Mutating a minibinder against an alkyl hydroperoxide reductase domain protein

A phenylalanine on a target helix sits in the middle of this site, ringed by aromatic, aliphatic and polar side chains of a 94-residue helical minibinder. The target is the alkyl hydroperoxide reductase subunit C/thiol specific antioxidant domain-containing protein from Planctomycetaceae. All structures and binding effects here are inferred by computation, and none has been observed experimentally.

Target sequence: MNLIDGKSTLKSADLKGRTVVLHFWKYADKPLSEPYGQVGYLEFLYGKRKFNNVEIIGVAMNKSFAQPSTVRSAQRSSRKLVEFMNLSYPIGYDDGSLLRELGDPRESGGTLPLWVVISPNGQIVHYHAGFYEIDQRRGLKALDDVIIEQVKANSKN

Starting binder: GSLEELKELIKELGISEEGVEYVEKGLKKIPLKYAIKVTKVALKAARETKTSKEFFEKAKKYNEEYDLYDLPPSASYVYVYIVLAVAVAKAEKE

Each candidate is made from the running best and compared with it, and its mutations carry forward only if it takes that design's place.

1. E64K and L84M together have a neutral predicted effect, so the starting design stays. Binder position 64, on helix 4, makes no lasting target contact with either charge. On helix 5, Met84 keeps leucine's contact with target Met85 and trades Tyr36 for Pro31, apparently an even hydrophobic exchange.

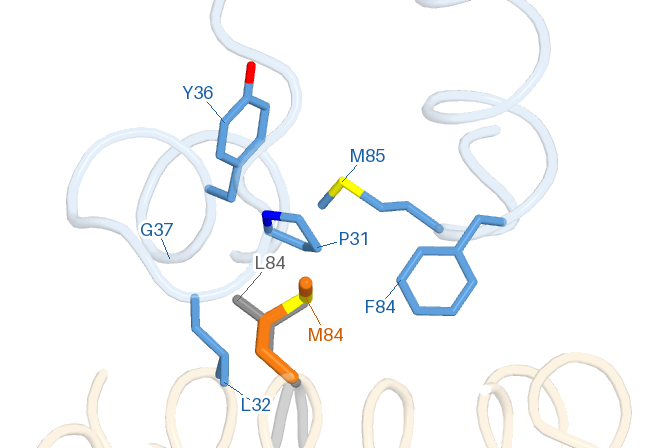
L84M near target Pro31, Tyr36 and Met85, with the old side chain gray, the new one orange and target residues blue. Only one of the repeated predictions is pictured each time, with dashes for its possible hydrogen bonds; the text counts only contacts that most of the models share.

2. E18F with G19A is predicted to impair binding severely. On binder helix 2, Glu18 forms a salt bridge with target Lys30 and rests against Leu32, which the binder's Gly19 just grazes. The candidate cannot be placed reliably on the target, so lost charge pairing and added bulk remain only possible causes.

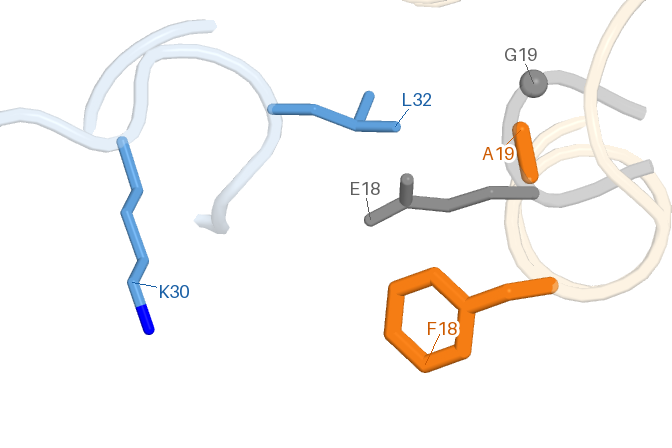
E18F and G19A beside target Lys30 and Leu32.

3. For N63H with S74D, the predicted effect is positive, and this becomes the running best. Binder His63 lies against the central target residue, Phe44, as asparagine does. On helix 5, Ser74 has no stable partner, whereas Asp74 meets target Ile134 and Asp135 and hydrogen-bonds to the backbone of Asp135 and Gln136. Carboxylates accept backbone hydrogen bonds well, making this loop contact a plausible contributor, although neither mutation is tested alone.

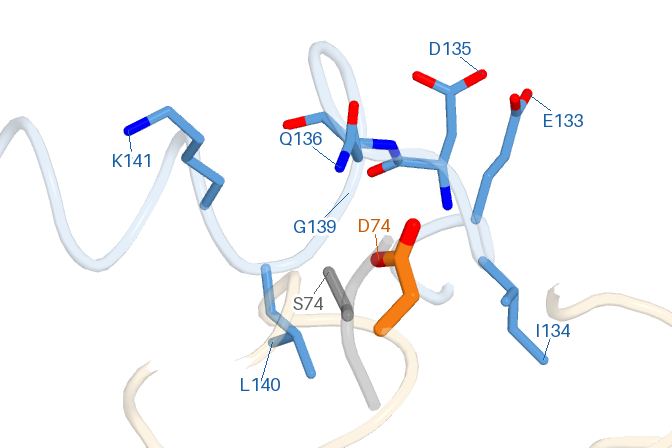
S74D beside target Ile134, Asp135 and Gln136.

4. D74F has a strongly negative predicted effect. The binder's new ring touches target Gln136 but gives up Ile134, Asp135 and the backbone hydrogen bonds. This loop seems to suit a compact hydrogen-bond acceptor much better than a large hydrophobic group.

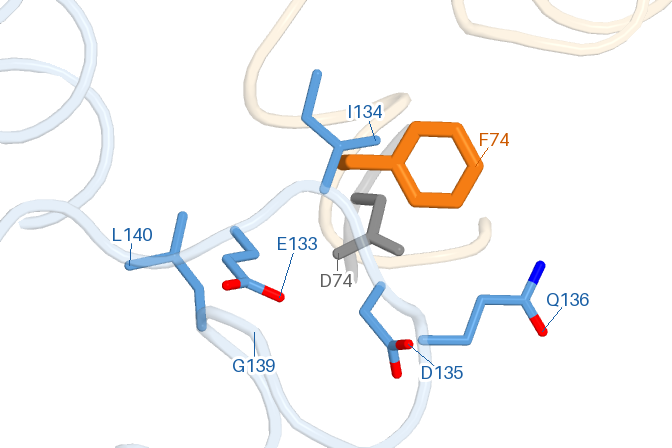
D74F beside target Ile134, Asp135 and Gln136.

5. A87I is predicted to impair binding. Ala87, on binder helix 5, only brushes target Phe84, while isoleucine presses against it. Meanwhile binder Phe56 leaves that ring for target Glu43 and Phe44, and binder Asp74 loses target Ile134. A closer local contact may thus disturb packing across the interface.

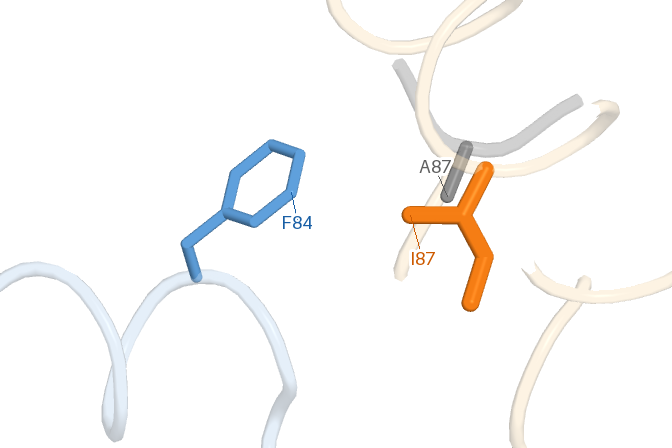
A87I next to target Phe84.

6. With G19D and F56Y, the predicted effect is strongly negative. In the running best, Phe56 on helix 4 nestles against target Phe84, Met85 and Asn86. No dependable complex emerges for the candidate. A hydroxyl in that largely nonpolar patch could be costly, as could a carboxylate near target Leu32.

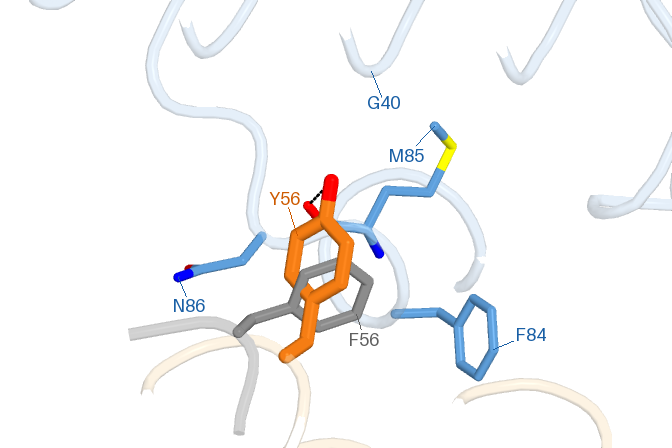
F56Y among target Phe84, Met85 and Asn86.

7. G19M plus H63L is predicted to impair binding greatly. The original binder residues adjoin target Leu32 and Phe44, respectively, but the candidate's placement is too uncertain to assign new contacts. Alanine, aspartate and methionine at binder position 19 all accompany large setbacks, suggesting little room there, though each comes with another mutation.

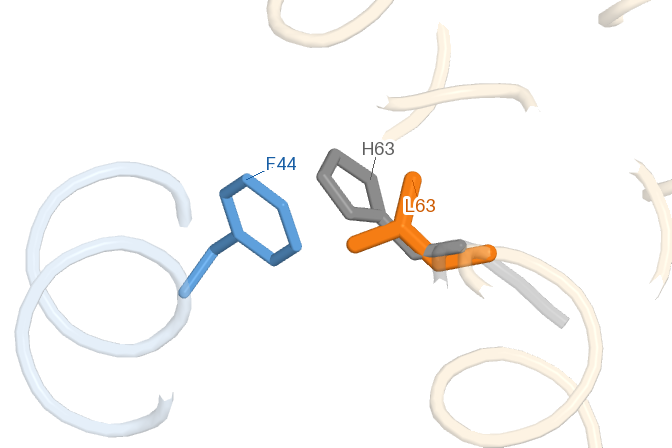
H63L next to target Phe44.

8. H63R and A87G are predicted to improve binding, and both join the running best. Binder Arg63 keeps target Phe44, and Gly87 still only skims target Phe84. The contacts change elsewhere: binder Lys60 gains hydrogen bonds to target Ser88 and the Asn86 backbone, while binder Phe56 and Glu57 release Asn86. Helix 4 may settle more favorably, but the credit belongs to the pair.

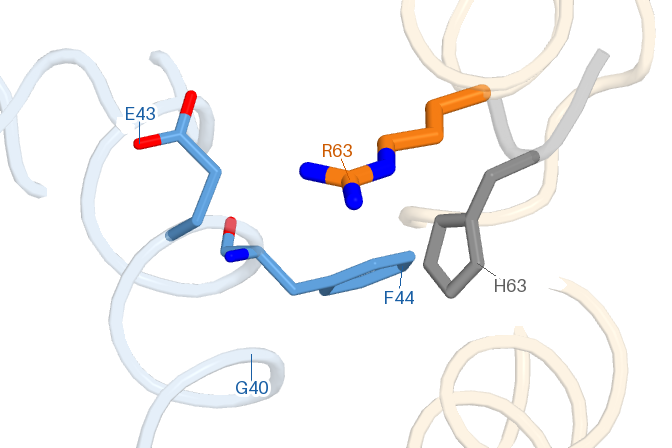
H63R near target Gly40, Glu43 and Phe44.

9. The predicted effect of S76D with V88E is negative. On binder helix 5, position 76 exchanges target Phe44 for Tyr41 and a salt bridge with Lys141. Binder Glu88 retains valine's contacts with target Leu32 and Phe84 but loses Pro31. Placing a charge in that hydrophobic patch may cost more than the salt bridge returns.

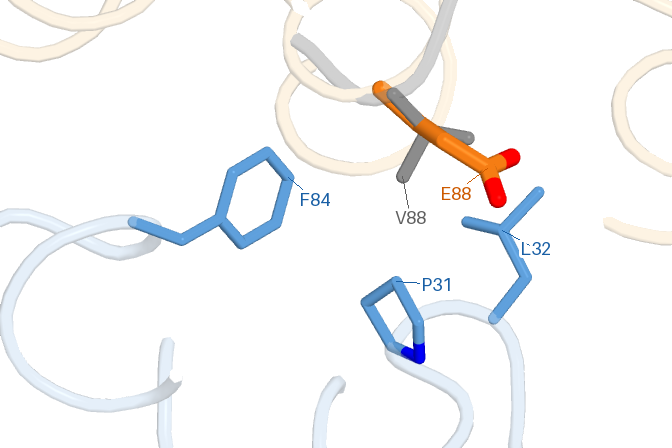
V88E among target Pro31, Leu32 and Phe84.

10. K60R with Y69K has a sharply negative predicted effect. Binder Lys60 pairs with target Glu43 and hydrogen-bonds to Asn86 and Ser88, while Tyr69, in a binder loop, covers target Phe44, Gly47 and Lys48. The candidate yields no trustworthy arrangement. Arginine might fit the polar network poorly, or the new lysine might be repelled by target Lys48.

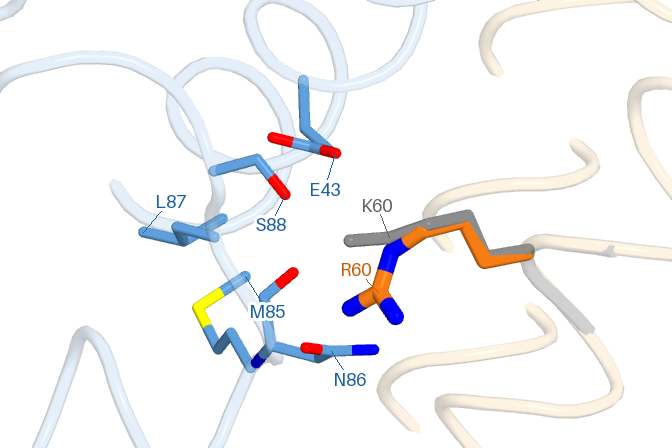
K60R laid onto the earlier design's pose, near target Glu43, Asn86 and Ser88.

11. R63Q and Y69Q together are predicted to impair binding severely. Both original binder residues lean on target Phe44, and where the glutamines would sit is unresolved. Their smaller, polar side chains would probably cover the ring less well.

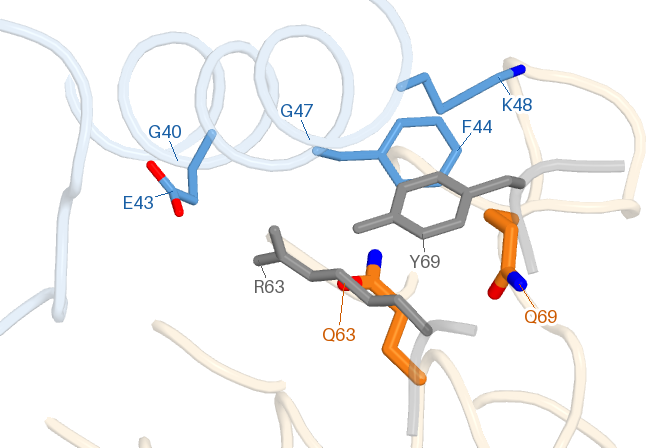
Y69Q and R63Q around target Glu43, Phe44 and Lys48.

12. E18R with V80I leaves predicted binding essentially unchanged, and neither is kept. Binder Glu18 now only skirts target Lys30 and Leu32, whereas arginine lies along Leu32 and hydrogen-bonds to its backbone. Binder Ile80 keeps target Gly40 and Phe44 and swaps Tyr41 for Gly37. A new hydrogen bond need not bring a net gain.

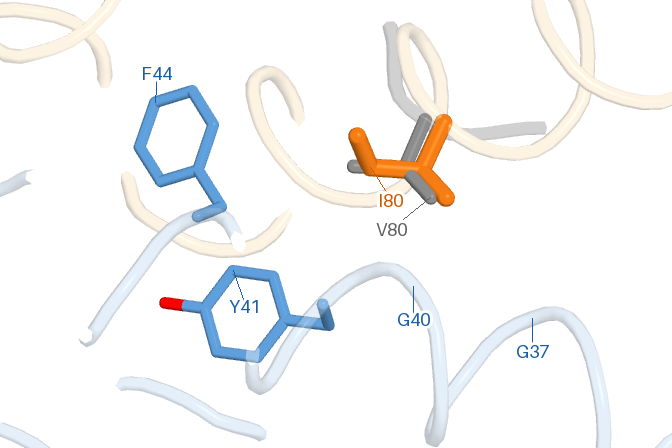
V80I facing target Gly37, Gly40, Tyr41 and Phe44.

13. For Y69R, the predicted effect is strongly negative. Binder Arg69 keeps target Lys48 but loses Phe44 and Gly47, and neighboring binder Leu68 also leaves Phe44. This single mutation isolates the tyrosine's value: its ring probably supplies a broad, uncharged surface that arginine cannot match beside a lysine.

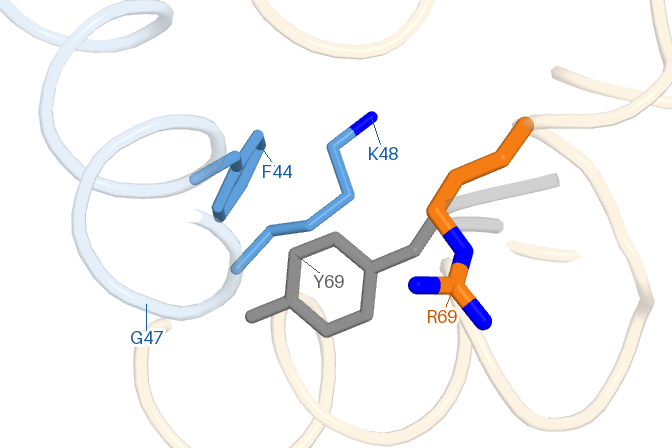
Y69R beside target Phe44, Gly47 and Lys48.

14. S76I plus G87M is predicted to impair binding greatly. Both binder side chains reach further, Ile76 adding target Tyr41 to Phe44, and Met87 engaging target Phe84 and Met85. However, binder Phe56 loses target Phe84, as with A87I, and binder Lys60 loses target Asn86. Crowding at position 87 is a reasonable suspect, though Ile76 may contribute.

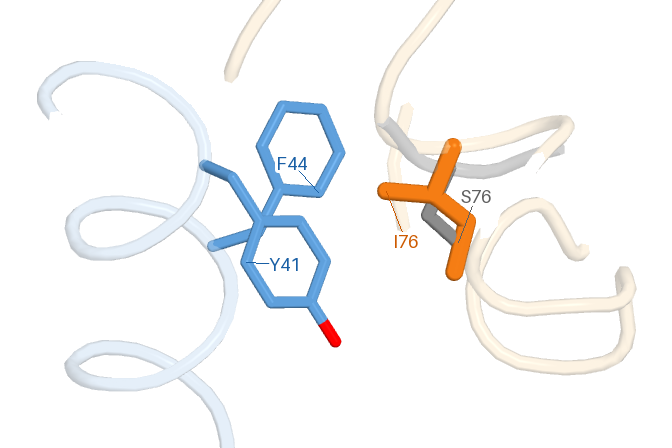
S76I near target Tyr41 and Phe44.

15. R63F with Y69M has a negative predicted effect. Binder Phe63 maintains contact with target Phe44, while Met69 touches target Leu45 and Lys48 but leaves Phe44 and Gly47. The setback is smaller than with polar replacements of binder Tyr69, perhaps because methionine is hydrophobic or because the new phenylalanine partly compensates.

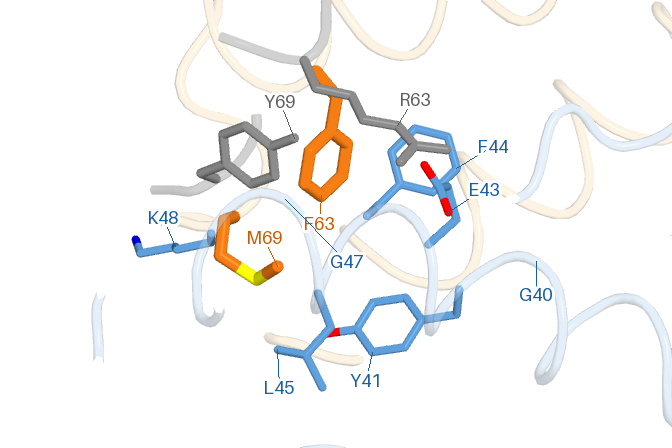
Y69M and R63F around target Phe44, Leu45 and Lys48.

16. Y81Q is predicted to improve binding and enters the running best. Tyr81, on binder helix 5, hydrogen-bonds to target Glu34 and rests on Ile134, whereas glutamine merely grazes Ile134. These local losses do not explain the gain. Elsewhere, binder Arg63 acquires a salt bridge and a backbone hydrogen bond with target Glu43, so removing the ring may let the binder seat differently.

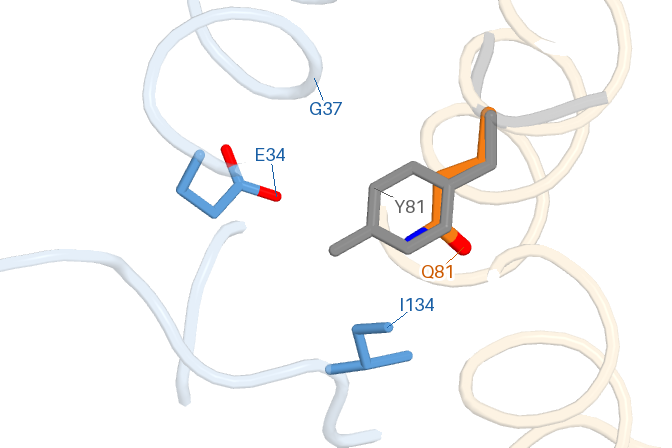
Y81Q near target Glu34, Gly37 and Ile134.

17. With G87Y and V88F, the predicted effect is strongly negative. In the running best, Gly87 lies at the edge of target Phe84, and binder Val88 fits against target Pro31, Leu32 and Phe84. The candidate has no reliable modelled placement, but adjacent aromatic rings could well overfill this corner.

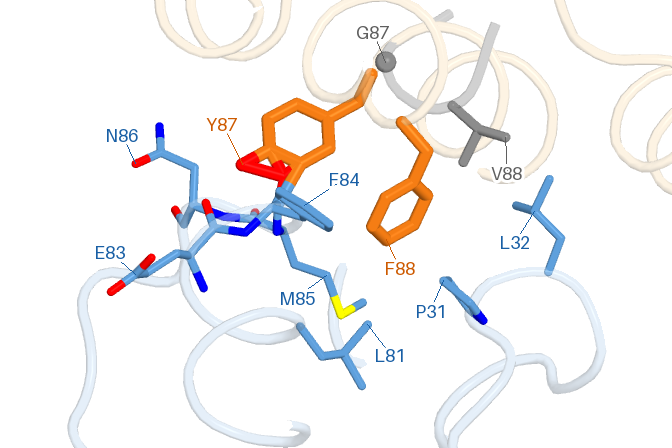
V88F and G87Y near target Pro31, Leu32 and Phe84.

The best design overall is candidate 16, which carries N63R, S74D, Y81Q and A87G relative to the start. It is predicted to bind far better than the starting design, and its interface is modelled with confidence.

Final binder: GSLEELKELIKELGISEEGVEYVEKGLKKIPLKYAIKVTKVALKAARETKTSKEFFEKAKKYREEYDLYDLPPDASYVYVQIVLAVGVAKAEKE

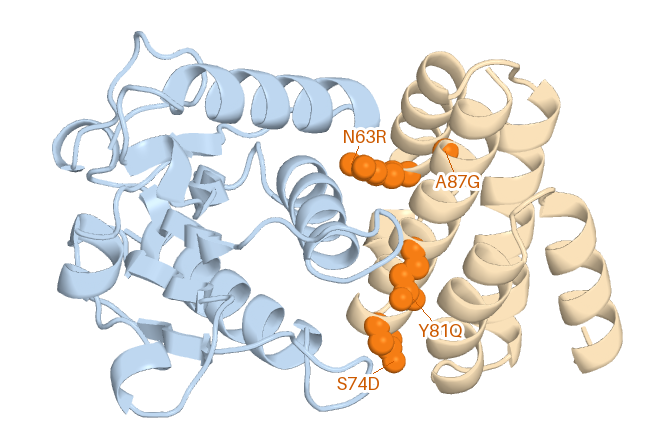
The final complex, with the target pale blue, the binder pale orange and side chains that differ from the start as orange spheres.

The predictions favor a binder that surrounds target Phe44, here with Arg63, Leu68, Tyr69, Ser76, Tyr79 and Val80. Tyrosine at 69 has the clearest support, since every candidate replacing it fares worse. Binder Tyr77, never mutated, spans target Tyr41, Ile134 and Leu140, while hydrophobic binder residues Phe56, Leu84 and Val88 cover the patch around target Leu32 and Phe84.

Around this core, the predictions favor aspartate at binder position 74 against the target's Asp135 and Gln136 loop, lysine at 60 and arginine at 63 facing target Glu43, and glutamine over tyrosine at 81. They argue against phenylalanine at 74 and bulk at 87. On the less direct evidence of paired mutations, they also favor keeping glycine at 19 and avoiding an acidic or aromatic side chain at 88.